# Design review: a minibinder against the methyltransferase RsmD

The starting design is a helical minibinder of 64 residues that rests its second and third helices on RsmD, the 16S rRNA (guanine(966)-N(2))-methyltransferase from Bacillota. Every verdict on binding, like every structure, comes from a computed interface, not a measurement.

Target sequence: MHEELKKMRIVAGAFRSRTIDAVAGSTTRPTADKIKEAVFSRIGPYFEGGCMLDAYAGSGNISFEALSRGMAESRLCDISAKAIATIRANAARLGVEERCRIYRRDVFAMLDVFVDEGVRFDLVYLDPPYRKQRNAELMLALETRGLLREAAWVIVESRSEDVFAQSYGQLEKVKEHTYGITRITCYRRSA

Starting design: MEEVKQEIYNRLKEELKDPEKFTSYEIVQIIEKAIDEYIKENGPIEPEDQNEIFVFVIKKIKSQ

Modelled complex:
């Protein structure tokens, strides 16, 4: 059975049941649907517009789920050329290229660009390679640069042993849950 | 590495002399294309160095 391309399924919204390709060589456990459902039930389940940042986008899985559920646009960052190619192919398959801005750069290198564009994010998703995570630093940088909309969500996907502070500026931790080796930490920006 | 930063900026400064004619996303894509072309001509550059080049060039373009 297993030389096949990994596929992920969009759980809800306009693209429900459509599949997208994973980036080749992923070794993550198959808990993505469970985690997506839990996260989007809390922060959605549907959106009426808004802009999100997929800071370590991979295949774009989270972005395409959010777009399916009504998010108007996503900015997707990943340093991997393989990931960028996968994101572009998936966006084309779903017909959402015009709703995606795709950056082949480290998200920290893009922060000043986002400031110059005047964007403020309604949702930020952080899923870096776990040995290289700088989630706390990034959350503080987003906050201090004014890149978060009032009531924005910031979602951190990390190793179960990673622990993050109760707050970062106006971001307040409202939920933390462990799914095996994966922890999801949800922050909400207050006012 | 300063020579690389300056060379890539020099390739783009005329095209992007009035950056307000472009969206920021368009500017980013133009810079990325120039970095890719440089790599094709001169060999690979580490991702961290590419980030430094990108930051230098976009700051220079926007400060014109």
């Amino acid at each position: 059975m297993h030389e096949e391309l990994k596929k992920m399924r969009i759980v809800a919204g306009a693209f429900r049941s459509r599949t997208i390709d994973a980036v080749a060589g992923s070794t993550t456990r198959p808990t993505a649907d469970k985690i997506k459902e839990a996260v989007f039930s809390r922060i959605g389940p549907y959106f009426e517009g808004g802009c999100m940042l997929d800071a370590y986008a991979g295949s774009g899985n989270i972005s395409f789920e959010a777009l399916s559920r009504g998010m108007a646009e996503s900015r997707l960052c990943d340093i991997s050329a393989k990931a960028i190619a996968t994101i572009r192919a998936n966006a084309a398959r779903l017909g959402v290229e015009e709703r995606c801005r795709i950056y082949r750069r480290d998200v920290f290198a893009m922060l000043d660009v986002f400031v110059d564009e005047g964007v403020r994010f309604d949702l930020v998703y952080l899923d870096p390679p776990y040995r290289k995570q700088r989630n706390a630093e990034l959350m503080l940088a987003l906050e201090t640069r004014g890149l978060l909309r009032e009531a924005a969500w910031v979602i951190v996907e990390s190793r179960s042993e990673d622990v993050f502070a109760q707050s970062y500026g106006q971001l307040e931790k409202v939920k933390e849950h462990t799914y095996g080796i994966t922890r999801i930490t949800c922050y909400r920006r207050s006012a | 590495m300063e020579e690389v930063k300056q060379e890539i900026y020099n390739r783009l400064k005329e095209e992007l002399k009035d950056p307000e004619k472009f969206t920021s996303y368009e500017i980013v894509q133009i810079i990325e294309k120039a970095i890719d072309e440089y790599i094709k001509e001169n060999g690979p550059i580490e991702p961290e160095d590419q980030n430094e080049i990108f930051v230098f060039v976009i700051k220079k373009i926007k400060s014109q």

On binder helix 2, S24 touches target E117, and Y25 lies along the target strand R101–Y103, hydrogen bonding to the backbone of I102. Binder V28 covers target Y103, M110 and V113. Binder E32 forms salt bridges with target R104 and R105, and binder D36 also pairs with R104.

On binder helix 3, Q50 hydrogen bonds to target R105, F54 sits against target R105, M110 and V113, V55 meets target A109, and K62 pairs with target D116. All mutations are in the binder, and residues numbered above 64 belong to the target.

## 1. F54L

This mutant is predicted to bind far worse than the start, which remains the working design. F54 rests on the target's R105, M110 and V113, whereas the leucine version cannot be placed reliably. Leucine is also hydrophobic, so the site probably cares about shape as well.

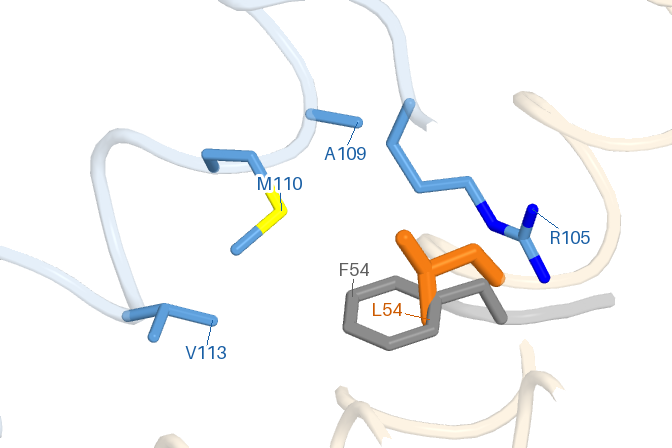
F54L beside target R105, A109, M110 and V113, with the old side chain gray, the new one orange and target residues blue. In every panel, a dashed line is a polar contact in that particular model; the description keeps to bonds found in a majority of the models.

## 2. Y25E+I35Q+Q50D+V55A

The combination ranks lower and is dropped. It alters Y25 on the target strand, the marginal I35 contact and the Q50 hydrogen bond with R105, and V55 against A109. No dependable pose emerges, and the loss cannot be divided among the four mutations.

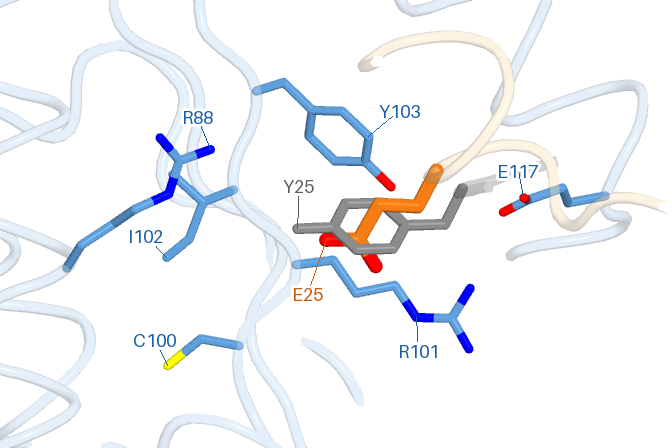
Y25E with target R101, I102, Y103 and E117 among its neighbors.

## 3. D18N

D18N is predicted to be harmless, ranking about level with the working design, and is not adopted. Neither side chain at this loop position holds a target contact. Elsewhere, binder E32 and Q50 gain contacts with R104 while E32 loses its salt bridge to R105, with no evident net effect.

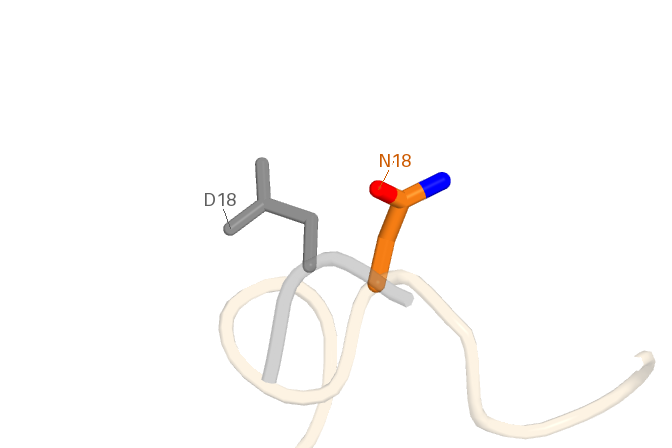
D18N, with no target residue near enough to draw.

## 4. S24P+P47N

This pair is expected to help and enters the working design. Proline at 24 keeps serine's contact with target E117 and extends it to D116. N47 grazes target I79 and R104, where proline had no lasting contact. The interface appears to broaden at both sites, and either could supply the gain.

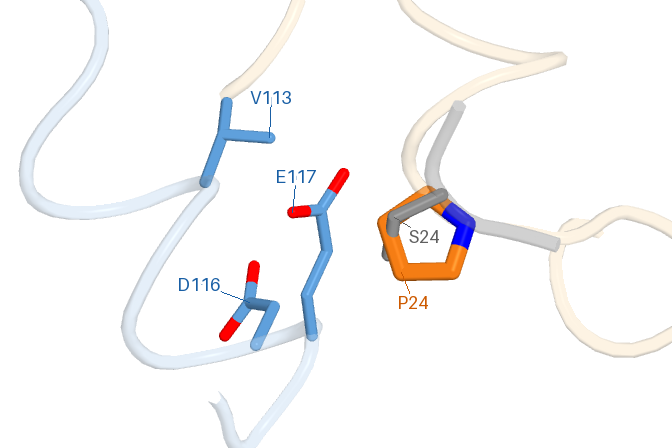
S24P next to target V113, D116 and E117.

## 5. D36E+N51K

The mutant ranks far lower and is discarded. In the working design, D36 only brushes target R104, and N51 lightly touches R105, D106 and A109. The mutant has no trustworthy pose. A lysine beside R105 could be repelled, though D36E may contribute too.

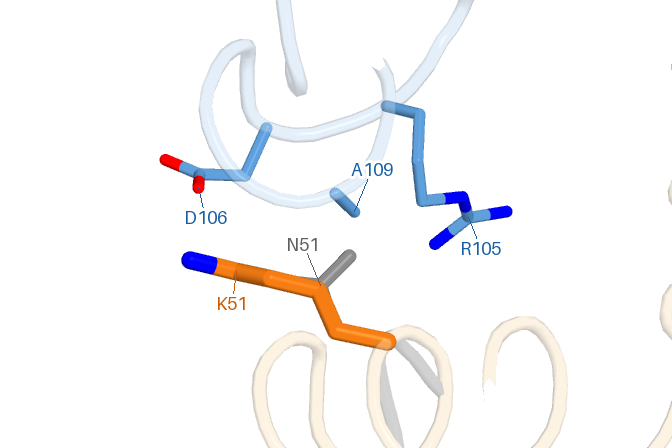
N51K overlaid on the earlier pose, near target R105, D106 and A109.

## 6. N51W

Tryptophan here is predicted to be very harmful, so N51 stays. Asparagine makes only light contact with target R105, D106 and A109, but that need not mean there is room for an indole ring. Crowding is a plausible cause, with no reliable pose to confirm it.

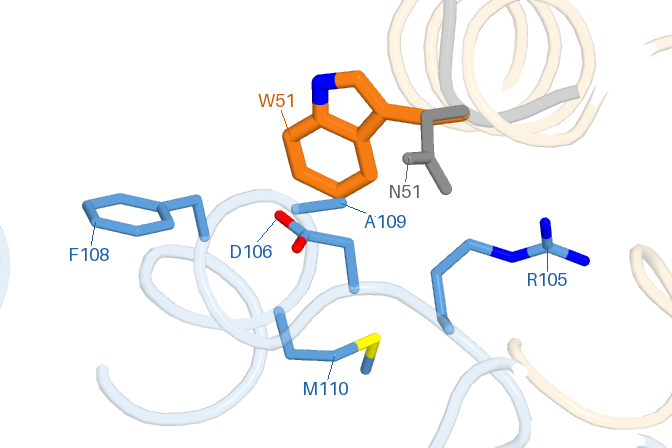
N51W overlaid on the earlier pose, among target R105, D106, F108, A109 and M110.

## 7. Y25P+E32A

Predicted binding is far worse, and neither mutation is kept. Proline cannot reproduce tyrosine's cover of target R101 and Y103 or its hydrogen bond to I102, and alanine cannot form the salt bridge to R105. Either loss might explain why the binder finds no settled position.

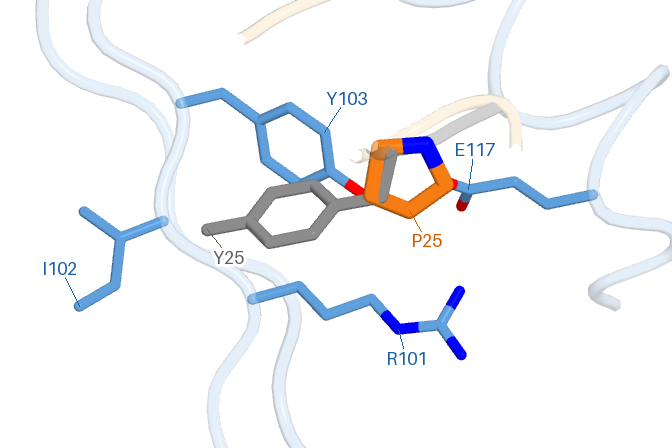
Y25P placed on the earlier pose, beside target R101, I102, Y103 and E117.

## 8. P24R+V28W+Q50D+N51E

These mutations are expected to hurt badly and are set aside. They change the residues resting on target D116, E117 and V113, along with two polar neighbors of R105. Tryptophan may be too large for valine's place against V113, but four changes and an uncertain pose leave that a guess.

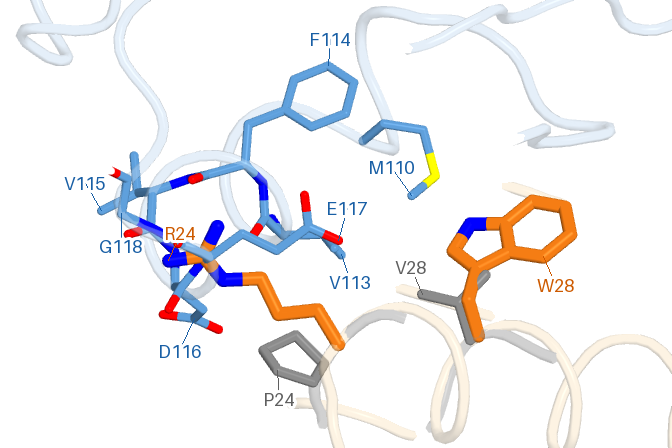
P24R+V28W placed on the earlier pose, with target residues including M110, V113, D116 and E117.

## 9. Y25E

On its own, Y25E ranks lower, and tyrosine is retained. Glutamate only skims target R101, Y103 and E117, giving up the ring's packing and the hydrogen bond to the I102 backbone. Binder N51 and F54 gain contact with A109, apparently too little to compensate. Despite the nearby R101, this strand seems better served by tyrosine than by a negative charge.

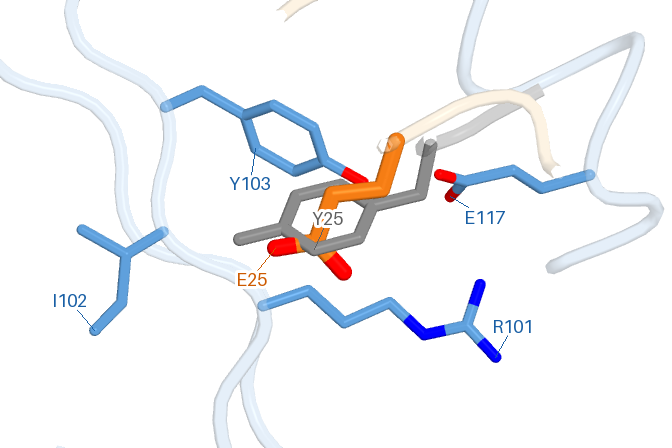
Y25E alongside target R101, I102, Y103 and E117.

## 10. E32A+N47S+F54H+K62Q

This set is predicted to bind far worse and goes no further. It removes the charges that pair with target R105 and D116, puts a more polar ring against M110, and shortens the side chain near I79. The mutant cannot be positioned with confidence, and no single cause can be separated out.

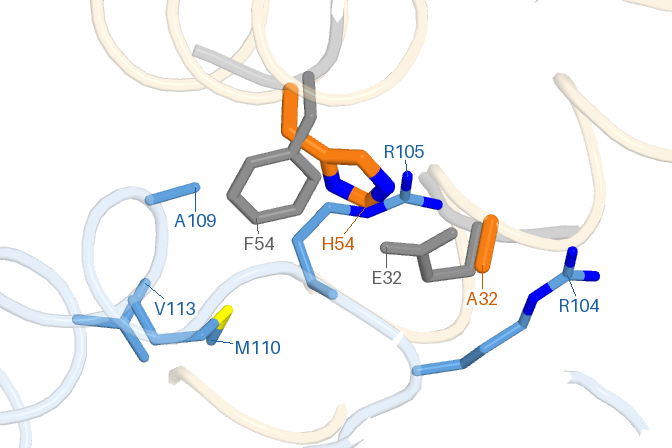
F54H+E32A overlaid on the earlier pose, with target R104, R105, A109, M110 and V113.

## 11. E32N

E32N is predicted to be helpful and is carried forward. Glutamate lies against target R105 in a salt bridge. Asparagine instead hydrogen bonds to both R105 and the backbone of R104, and binder Y25 gains packing against I102. A short amide can both donate and accept hydrogen bonds, which may suit this spot near the target backbone better than a longer, charged side chain.

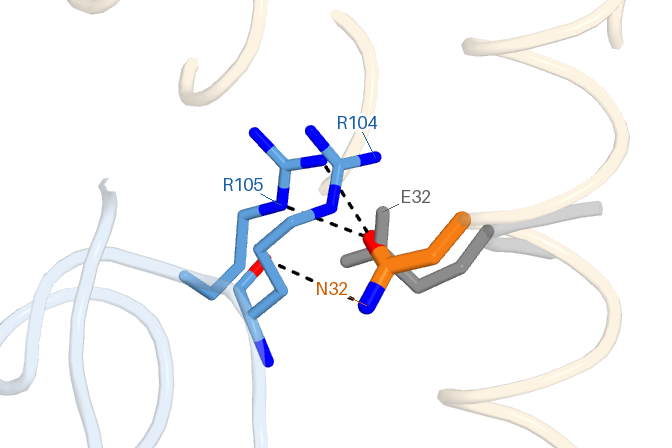
E32N beside target R104 and R105.

## 12. Y25F+V28A+Q29K+I58V

The mutant ranks far below the working design and is rejected. Phenylalanine lacks the hydroxyl that Y25 offers the backbone of target I102, and Q29K replaces a second hydrogen-bond partner of that backbone. V28A and I58V trim the hydrophobic surface facing V113. Each is a plausible cost, but none is isolated and no reliable pose is available.

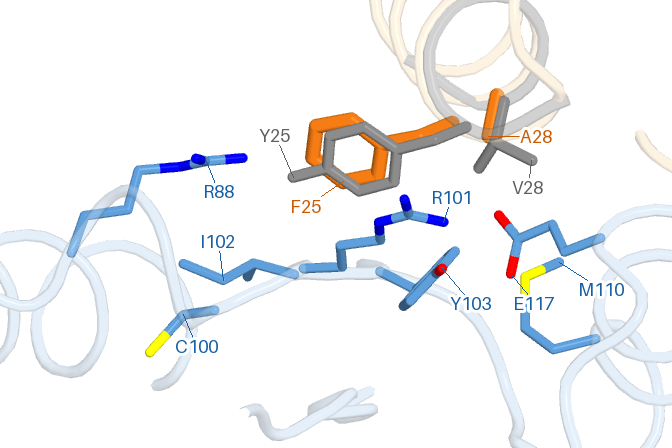
Y25F+V28A set on the earlier pose, with target residues including R101, I102, Y103 and M110.

## 13. N51D

Aspartate at 51 is predicted to bind better and joins the working design. Asparagine's glancing contact with target R105 and D106 becomes a salt bridge to R105. Adding negative charge at nearly the same size probably explains the gain, in contrast to the bulky tryptophan and the lysine-containing pair.

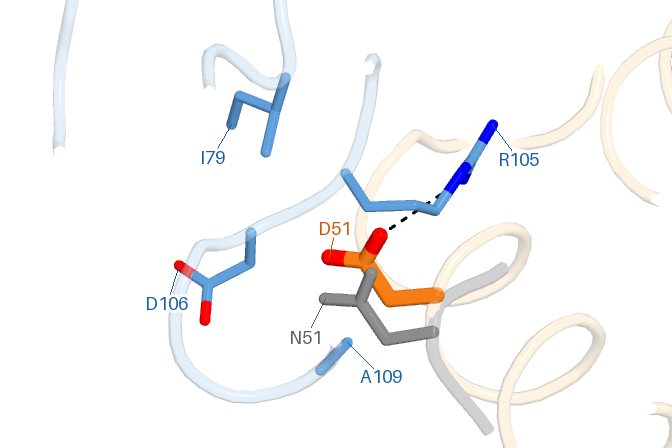
N51D near target I79, R105, D106 and A109.

## 14. N47K

N47K is expected to hurt greatly, so asparagine stays. Both side chains rest on target I79, and binder D51 even gains contact with A109, so the contacts do not explain the drop. A positive charge may be unwelcome on a target face carrying R104 and R105.

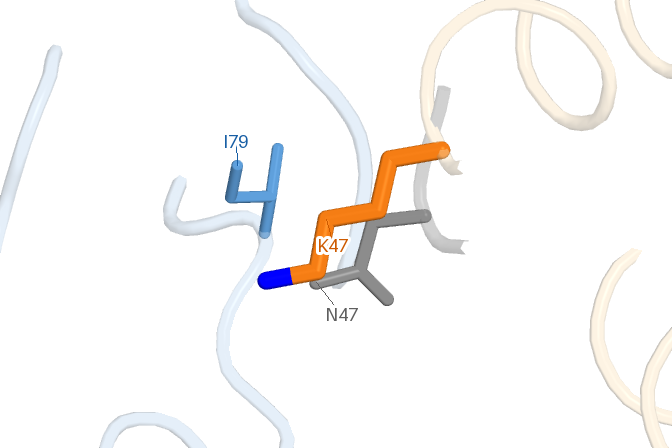
N47K against target I79.

## 15. I8L+N47K

This pair also ranks far lower and is not kept. Position 8, in helix 1, has no stable target contact before or after. K47 still meets target I79, although the binder shifts its pose. Since N47K alone causes a large drop, it is the likely cause here, and I8L does not rescue it.

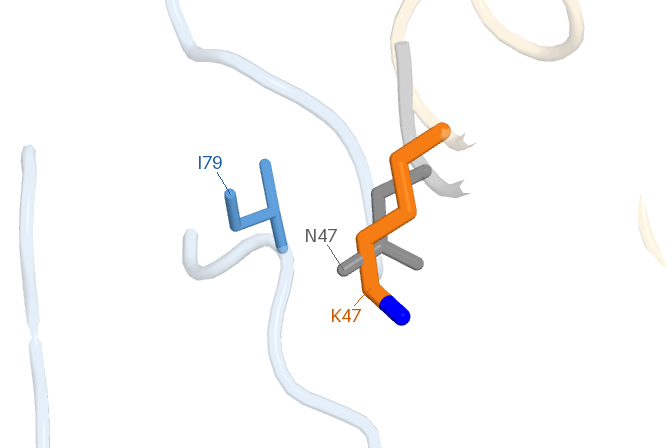
The N47K mutation of this pair, with target I79.

## 16. P24I+Y25I+N47L+D51E

Together these are predicted to be very harmful, leaving the working design unchanged. They replace the partners of target D116 and E117, the R101–Y103 strand, I79 and R105, and yield no dependable pose. Losing tyrosine is a reasonable suspect given Y25E. Glutamate at 51 keeps the charge with a longer reach, but its own effect is unknown.

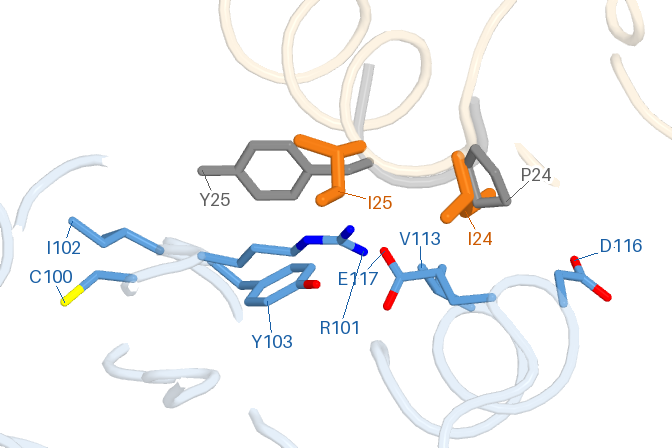
Y25I+P24I set on the earlier pose, with target residues including R101, I102, Y103, D116 and E117.

## 17. D18N+I27K+P44E+F54I

The mutant ranks higher, and all four mutations are adopted. Positions 18, 27 and 44 make no persistent target contact in either form. I54 keeps phenylalanine's packing against target R105 and M110, while binder Q50 settles against R105 and D51 against A109. The compact, beta-branched isoleucine may seat helix 3 in a way leucine does not. However, F54I is not tested alone, and F54L was made in a different background.

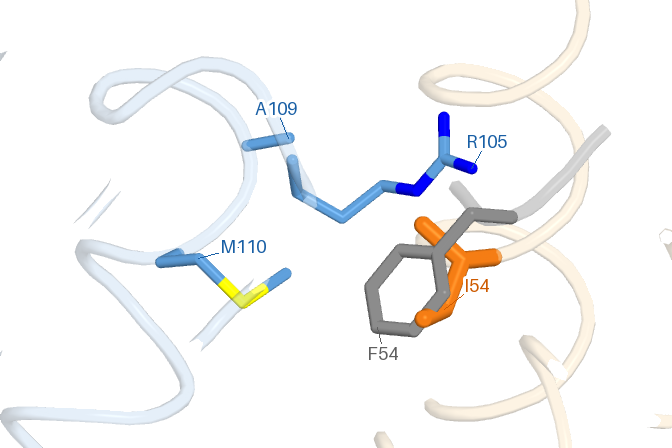
F54I beside target R105, A109 and M110.

## 18. N32E+N47P+I54F+S63N

This mutant is predicted to bind far worse and is dropped. Three positions return to their starting residues, and locally they look sound: E32 bridges to target R105, P47 rests on I79, and F54 adds V113. Position 63 stays off the interface.

Elsewhere, binder V28 and Q50 gain contacts, but Y25 loses its packing on I102 and its backbone hydrogen bond to E117, and Q29 loses its bond to I102. A looser hold on the target strand may outweigh the gains.

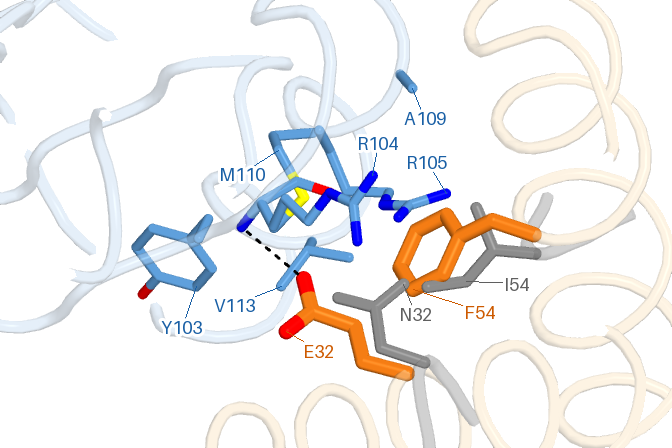
N32E+I54F among target Y103, R104, R105, A109, M110 and V113.

## The final design

The best design is mutant 17, which differs from the start by D18N+S24P+I27K+E32N+P44E+P47N+N51D+F54I. It is predicted to bind far better than the start, and its interface is modelled with confidence.

Final sequence: MEEVKQEIYNRLKEELKNPEKFTPYEKVQIINKAIDEYIKENGEIENEDQDEIIVFVIKKIKSQ

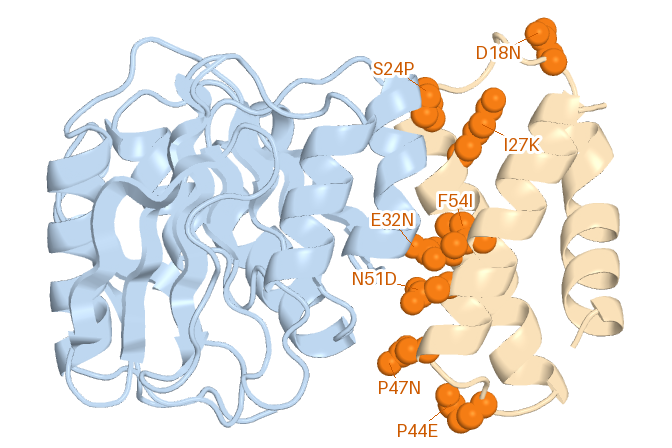
The whole final complex, with the target pale blue, the binder pale orange and side chains that differ from the start as orange spheres.

## What this target wants from a binder

Along the target's R101–R104 strand, the predictions favor side chains that hydrogen bond to the backbone. Binder Y25 covers R101–Y103 and bonds to I102, Q29 also bonds to I102, and N32 bonds to R104. The neutral amide at 32 ranks above glutamate despite giving up a salt bridge.

Around target R105, they favor a short acid at binder position 51, even with target D106 close by, alongside hydrogen bonds from N32 and Q50. The hydrophobic patch of target A109, M110 and V113 takes the compact, branched V28, I54 and V55, and phenylalanine is also workable at 54. At the margins, binder P24 rests on D116 and E117, N47 rests on I79, and D36 and K62 pair with R104 and D116 respectively, though the individual worth of these contacts is less certain.

Single mutations argue against glutamate at 25, lysine at 47, tryptophan at 51 and leucine at 54. Combined mutations give weaker warnings against other replacements of Y25, resizing V28, aspartate at 50, and lysine or glutamate at 51.